# Designing a minibinder against a SnoaL-like protein

The target is a bacterial SnoaL-like domain-containing protein.

Target sequence: MRFACPISAGRFLESYGAPGLDSPRKNVVRRYIDGFNRLDEAQVKSCLSESMRWTLFGHFQITGKSKQHKQINGLPDCEGPPRITIRHLVEEGETIMAELFCELDRKDGSVMRLAMAEVYIFEDDLIAERRAFATPLVENAFR

Starting binder sequence: GEDPDDVAEELAKSILEKHFDEFKAKAGSGDLYDQMEELVSAPSVLDEFKEKTGLSADDFDDEDELDEEITLMLAGALLSLFVFLMMDDQEKR

In silico complex, binder last:
């Protein structure tokens, strides 16, 4: 007579699983941010719903996946891609909150540094809304 | 022709120089991007982009598709530059 304990098998598989077995939605956020770090517009757009709404509070709101194009993803006075670091991801239902840090190399050799917090609202496994807060940092770094 | 990304940056800077105070007054409104999009879709702006880059409808199914693509490039460049300057100004305070 074969006897298997589902609880024991489940705990073993969970502890054997690598960190890359995080929730599907956290992995979508990681792929999204990686897309910006690579200036890969197709990768960025692959994470978005068709009606995706991006709000940068205090600055703008854009609605529609087609408006999430290359020029918004690449800054005109910067050298190369941004360097966005994910510090923390927290998930509650269809919401992912991210603590991010970003560095942008300017063409004059200086670096703009941003502390960012972003809230991602999901529909299924696609980002439907991005609510962004960004604050530039002076040389007094808090990383 | 010139590289489309470089022309987009050049035209965005020129437009922003003329309209910065207007955009700054409208920052945070729901209409800012749409206003930028409307401004850069003017025929004179699209024609200058095409002239400098050499892009033509021969590379697209029709002129409306080309105009829409150019508009999206220019509006994105304009918005990104505006936000970058607003962030840069905030950093220096």
């Amino acid at each position: 007579m074969r006897f298997a304990c589902p609880i024991s098998a489940g705990r073993f598989l969970e502890s054997y699983g690598a960190p890359g077995l995080d929730s599907p939605r956290k992995n979508v956020v990681r792929r999204y941010i990686d897309g910006f770090n690579r200036l890969d517009e197709a990768q960025v757009k692959s994470c978005l719903s068709e009606s995706m709404r991006w709000t940068l509070f205090g600055h703008f709101q854009i609605t529609g996946k087609s408006k999430q194009h290359k020029q918004i993803n690449g800054l005109p006075d910067c050298e190369g891609p941004p360097r966005i670091t994910i510090r923390h991801l927290v998930e509650e239902g269809e919401t992912i909150m991210a603590e991010l840090f970003c560095e942008l190399d300017r063409k004059d050799g200086s670096v703009m540094r941003l502390a960012m917090a972003e809230v991602y609202i999901f529909e299924d496994d696609l980002i439907a809304e991005r609510r962004a807060f960004a604050t530039p940092l002076v040389e007094n770094a808090f990383r | 022709g010139e590289d489309p990304d470089d022309v987009a940056e050049e035209l965005a800077k020129s437009i922003l120089e003329k309209h910065f105070d207007e955009f700054k007054a409208k920052a945070g409104s729901g209409d800012l991007y749409d206003q930028m999009e409307e401004l850069v879709s003017a025929p004179s702006v699209l024609d200058e982009f095409k002239e400098k880059t050499g892009l033509s409808a021969d590379d697209f199914d029709d002129e409306d598709e080309l105009d829409e693509e150019i508009t999206l490039m220019l509006a994105g460049a304009l918005l990104s530059l505006f936000v970058f300057l607003m962030m840069d100004d905030q950093e220096k305070r």

All structures and changes in binding described here come from computation, not measurement.

## Variant 1: A8T

The binder's Ala8, in helix 1, makes no steady contact with the target. Does A8T matter?

Predicted affinity is lower than for the starting design. Thr8 makes no steady contact either, but hydrogen bonds from binder Gly28 and Ser80 to the target's backbone disappear. The effect may be indirect, since threonine suits a helix less well than alanine.

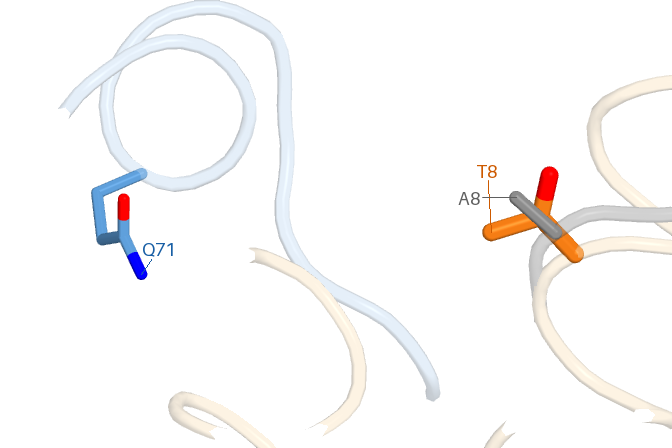
A8T near target Gln71, with the old side chain in gray, the new one in orange and the target in blue. Each close-up shows one of several predicted models, with close polar atoms joined by dashes; the text goes by what most predictions agree on, which may be fewer bonds.

## Variant 2: E91L

In binder helix 4, Glu91 forms a salt bridge with target Arg106 and rests against Pro136. What does E91L do?

This variant is expected to be a stronger binder and becomes the best design so far. Leu91 lies against the target's Pro136, Leu137 and Val138. Covering this nonpolar loop probably outweighs the lost salt bridge, especially as binder Asp88 still pairs with Arg106.

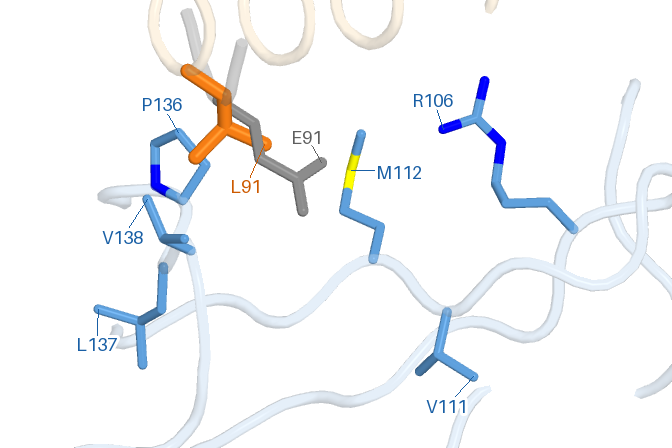
E91L with target Arg106, Pro136, Leu137 and Val138.

## Variant 3: E69H

Binder Glu69, in helix 4, only grazes the target's His69. How does E69H fare?

Predicted affinity is essentially unchanged, so the edit is not kept. The new histidine also just brushes the target, suggesting that this position is too peripheral to contribute much.

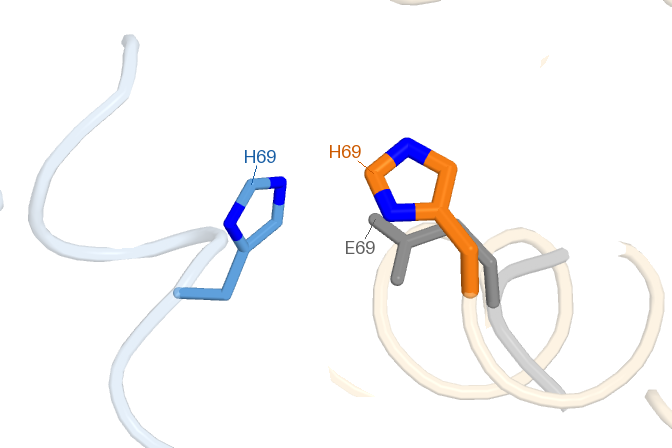
E69H beside target His69.

## Variant 4: L81P/V83A

In binder helix 4, Leu81 sits against target Pro76, and Val83 against Leu56, His59 and Phe60. What follows from L81P/V83A?

The pair is expected to reduce affinity sharply. The binder shifts, bringing Pro81 to target Asn73 and Ala83 to Trp54 and Phe60. Proline disrupts helical hydrogen bonding and alanine offers less nonpolar surface, so either could be responsible.

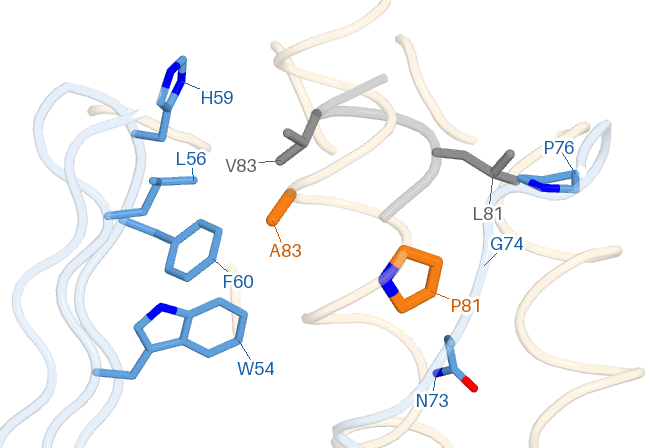
L81P/V83A with target Trp54, Leu56, His59, Phe60, Asn73 and Pro76.

## Variant 5: A27V/L81R

The binder's loop residue Ala27 skims target Gly58 and His59, while Leu81 meets Pro76. What is the effect of A27V/L81R?

A weaker binder is expected. Val27 still makes only glancing contact. Arg81 keeps target Pro76 and forms a salt bridge with Asp77, but the binder loses its Glu9 salt bridge to target Lys107 and its Gly28 backbone bond to His59. These losses may outweigh the gain, though the two edits cannot be separated.

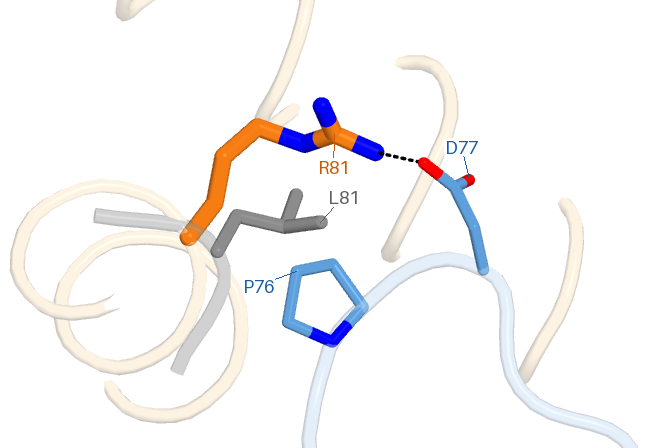
L81R with target Pro76 and Asp77.

## Variant 6: D5Q/L79F

In the best design so far, Asp5 in helix 1 has no steady target contact, and Leu79 in helix 4 leans on target Phe60. How does D5Q/L79F compare?

Predicted affinity is much lower. No reliable binding arrangement emerges, so there are no contacts to explain the result or to implicate one edit over the other.

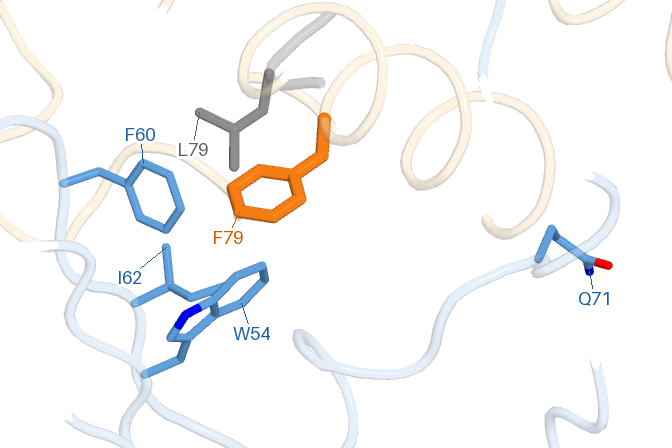
L79F with target Trp54, Phe60, Ile62 and Gln71.

## Variant 7: Y33Q/V83Q

Tyr33, in binder helix 2, lies against target Ile62 and Lys67, and binder Val83 meets Leu56, His59 and Phe60. What happens with Y33Q/V83Q?

The variant is expected to be a far weaker binder. Gln33 retains both neighbors and hydrogen-bonds to the backbone of target Thr63, while Gln83 keeps Leu56 and Phe60 but loses His59. Polar amides probably cover these largely nonpolar surfaces poorly, although neither edit is tested alone.

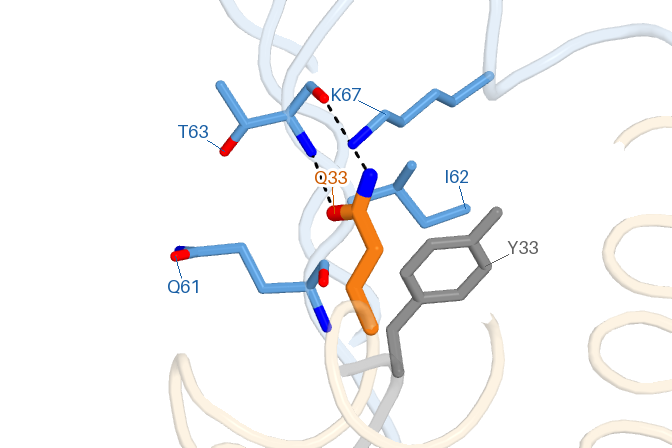
Y33Q with target Ile62, Thr63 and Lys67.

## Variant 8: M87G

Met87, in binder helix 4, nestles among the target's Met112, Leu114, Ala134 and Pro136. What does M87G change?

Predicted affinity falls steeply. Gly87 has no steady target contact, and nearby binder Phe84 loses touch with target Leu104. Removing the side chain likely leaves a hydrophobic patch uncovered, and glycine may also loosen the helix.

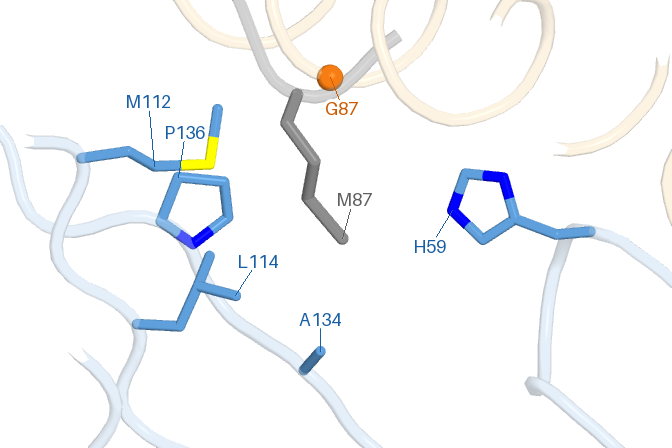
M87G with target Met112, Leu114, Ala134 and Pro136.

## Variant 9: D5E/D88N

Binder Asp5 has no steady partner, while Asp88 in helix 4 forms a salt bridge with target Arg106. How does D5E/D88N affect binding?

Together the edits are expected to reduce affinity greatly. Glu5 barely reaches target Asn73. Asn88 hydrogen-bonds to Arg106 and touches Met112, but carries no charge. Losing the charge pair is a plausible cause, though D5E may contribute.

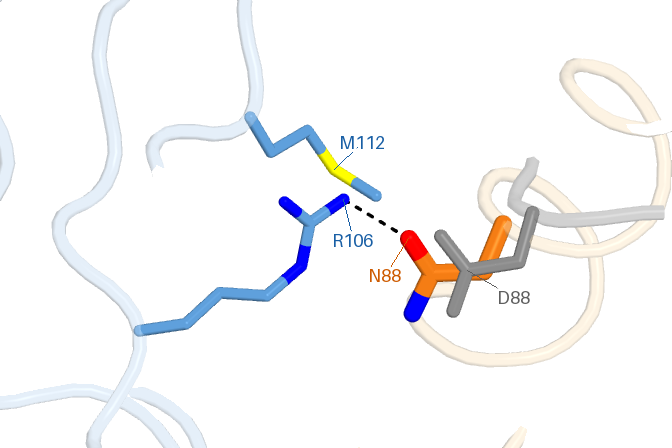
D88N with target Arg106 and Met112.

## Variant 10: L81V

The binder's Leu81 rests on target Pro76. What comes of L81V on its own?

A much weaker binder is expected. Val81 still touches Pro76, but the binder moves, losing salt bridges to target Lys67 and Lys107 and its backbone bond to His59. Valine is shorter and branches next to the backbone, so shape probably matters here as well as hydrophobicity.

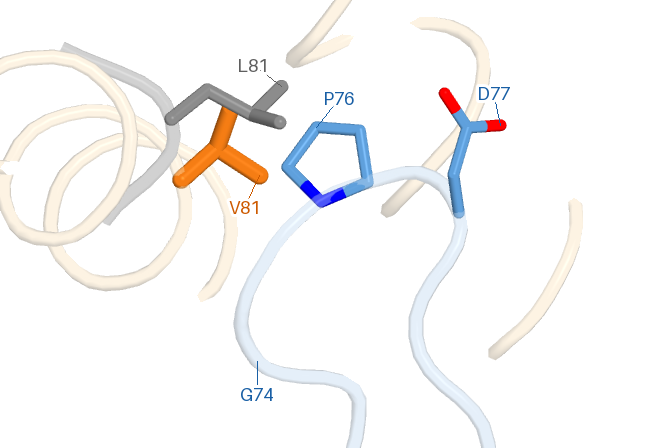
L81V with target Gly74, Pro76 and Asp77.

## Variant 11: L79W

Binder Leu79 contacts the ring of target Phe60. What does L79W do?

Predicted affinity is far lower, and the binder has no dependable placement on the target. Tryptophan may be too bulky for this site, but there are no trustworthy contacts to confirm it.

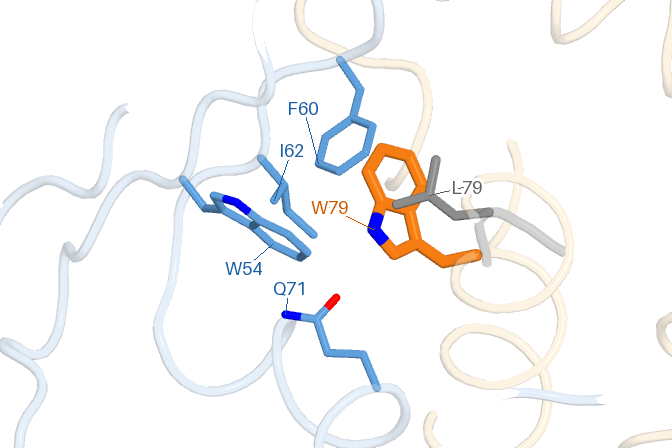
L79W with target Trp54, Phe60, Ile62 and Gln71.

## Variant 12: L81Y

Leu81 of the binder sits against Pro76 in a target loop. How does L81Y fare?

The edit is expected to reduce affinity. Tyr81 touches target Pro76 and Asp77 and hydrogen-bonds to the latter, but binder Glu37 and Leu72 lose target Lys67, and binder Ser80 loses Pro76. As with arginine, reaching Asp77 comes with losses elsewhere, suggesting that leucine better fits the overall arrangement.

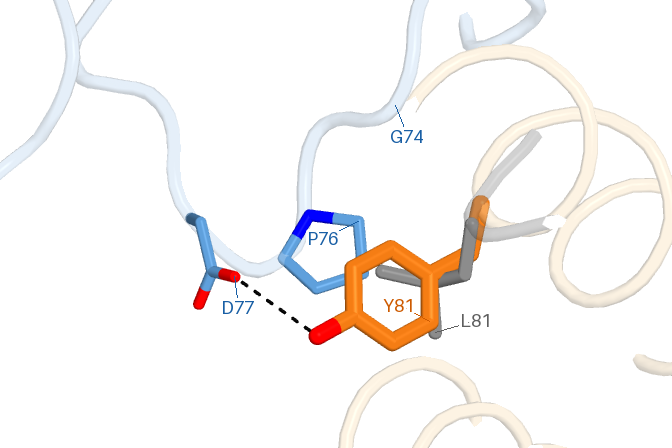
L81Y with target Gly74, Pro76 and Asp77.

## Variant 13: L79F

Binder Leu79 lies next to target Phe60. What happens when L79F is made without D5Q?

Predicted affinity is lower, though the drop is smaller than for the pair. Phe79 reaches target Trp54, Phe60 and Ile62, but the binder shifts and gives up its backbone bond to His59. Taken with the tryptophan result, this suggests that a large ring cannot fit without displacing the binder.

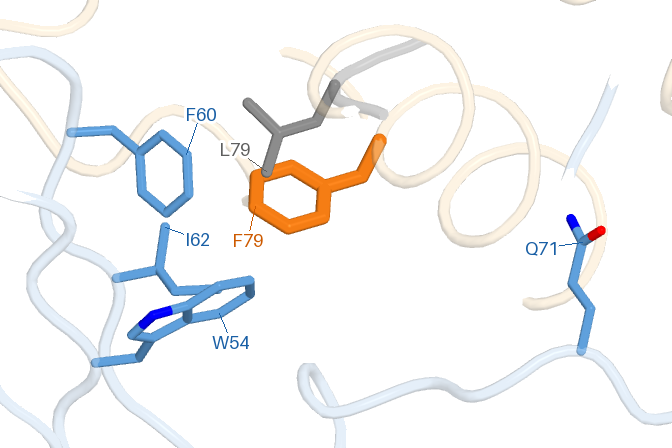
L79F with target Trp54, Phe60, Ile62 and Gln71.

## Variant 14: G30E/A77T

Gly30, in binder helix 2, has no steady target contact, and Ala77 in helix 4 just brushes target Pro76. What is the result of G30E/A77T?

The pair is expected to enhance affinity, and E91L/G30E/A77T becomes the best design so far. Glu30 forms a salt bridge with target Arg53, lies against Gln61 and hydrogen-bonds to Thr63. Thr77 settles against Pro76. Both edits add contacts where there were few or none, so either or both may account for the gain.

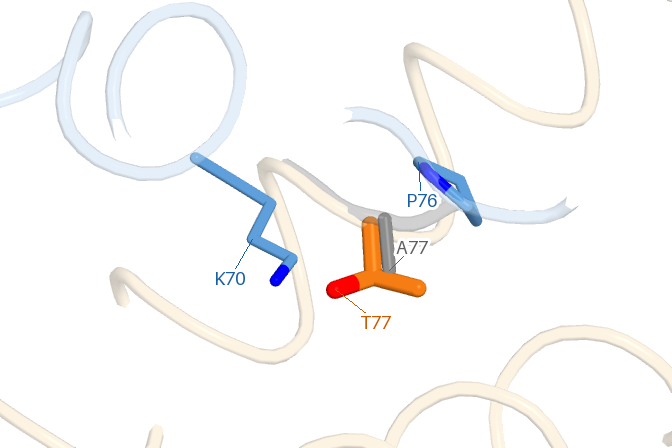
A77T with target Lys70 and Pro76.

## Variant 15: L79S

In the new best design so far, Leu79 still meets target Phe60. What does L79S do?

Predicted affinity holds about level, and the edit is not carried forward. Ser79 still touches Phe60, and binder Phe82 now joins it, perhaps compensating. This position seems to tolerate a smaller side chain more readily than a larger one.

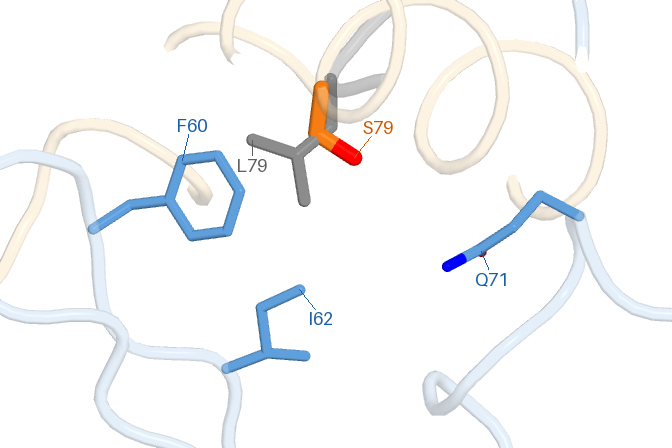
L79S with target Phe60, Ile62 and Gln71.

## Variant 16: D5Y/K50I

Binder Asp5 now forms a salt bridge with target Lys70, while Lys50 in helix 3 has no steady target contact. How does D5Y/K50I compare?

The variant is expected to bind about as well, so the best design so far stands. Tyr5 lies against target Asn73 and Gly74, and Ile50 finds no steady partner. The ring's contacts may offset the salt bridge, or that bridge, which comes and goes between designs, may count for little.

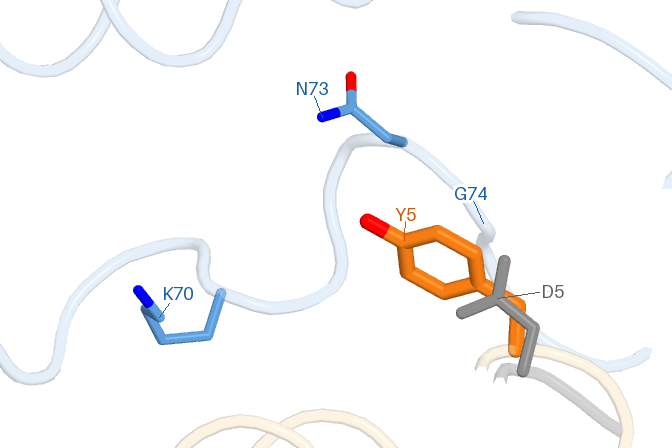
D5Y with target Lys70, Asn73 and Gly74.

## Variant 17: A27I/F84D

Binder Ala27 grazes target Gly58 and His59, and Phe84 in helix 4 sits among Leu75, Cys78, Leu104 and Met112. What follows from A27I/F84D?

Predicted affinity is much lower. Ile27 rests on target His59. Asp84 keeps Leu75 and forms a salt bridge with Arg106, but lies near the like-charged Asp77, and binder Met87 loses target Met112 and Leu114. A charge in this hydrophobic pocket is the likelier cause, although F84D is not tested alone.

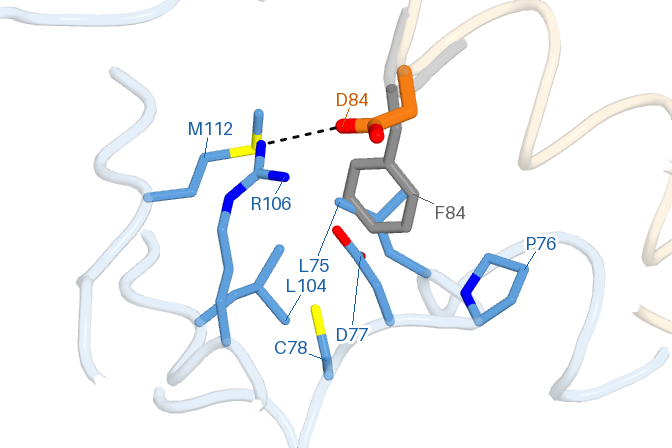
F84D with target Leu75, Asp77, Cys78, Leu104, Arg106 and Met112.

## Variant 18: T77G/L91I

Binder Thr77 touches target Pro76, and Leu91 covers Pro136, Leu137 and Val138. What does T77G/L91I do?

This is expected to be a far weaker binder. Gly77 only skims target Lys70, while Ile91 meets Met112 and Pro136 but misses Leu137 and Val138. Reduced packing at either site, or glycine's flexibility within the helix, could explain the drop.

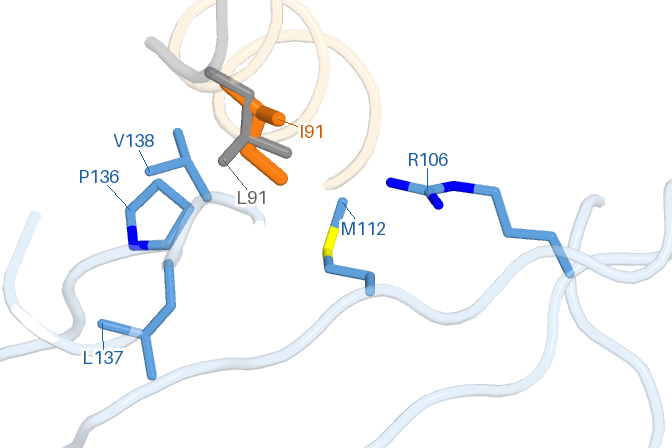
L91I with target Met112, Pro136, Leu137 and Val138.

## The best design overall

Variant 14, carrying G30E/A77T/E91L, is the best overall, with higher predicted affinity than the starting design and a confidently modelled interface.

Final binder sequence: GEDPDDVAEELAKSILEKHFDEFKAKAGSEDLYDQMEELVSAPSVLDEFKEKTGLSADDFDDEDELDEEITLMLAGTLLSLFVFLMMDDQLKR

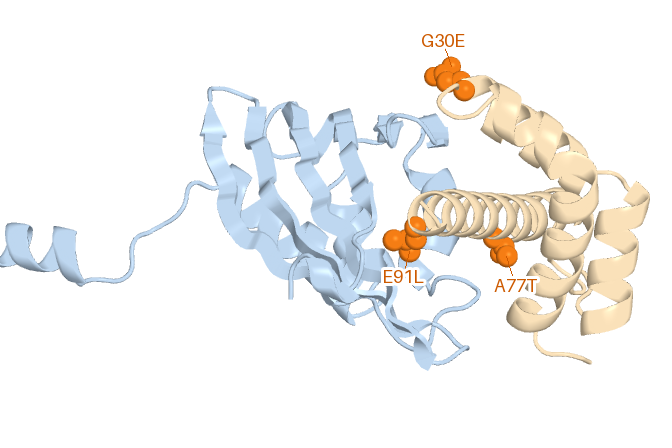
The final complex, with the target in pale blue, the binder in pale orange and the side chains that differ from the start as orange spheres.

## What this target wants from a binder

The predictions favor nonpolar side chains along binder helix 4: leucine at 81 against target Pro76, methionine at 87 against Met112, Leu114 and Pro136, and leucine at 91 along Pro136 to Val138. Each has support from a single edit.

Paired edits, which are less conclusive, favor phenylalanine at binder position 84 in the pocket around target Leu104, valine at 83 against Phe60, tyrosine at 33 against Ile62 and threonine at 77 against Pro76. They also favor acidic residues at 30 and 88, facing target Arg53 and Arg106.

Binder position 79 accepts leucine or serine, and positions 5, 50 and 69 show some latitude. The predictions argue against large rings at 79, replacing Leu81, threonine at 8, and glycine or polar groups on the hydrophobic patches. A new salt bridge or hydrogen bond is no guarantee of higher predicted affinity when contacts elsewhere are lost.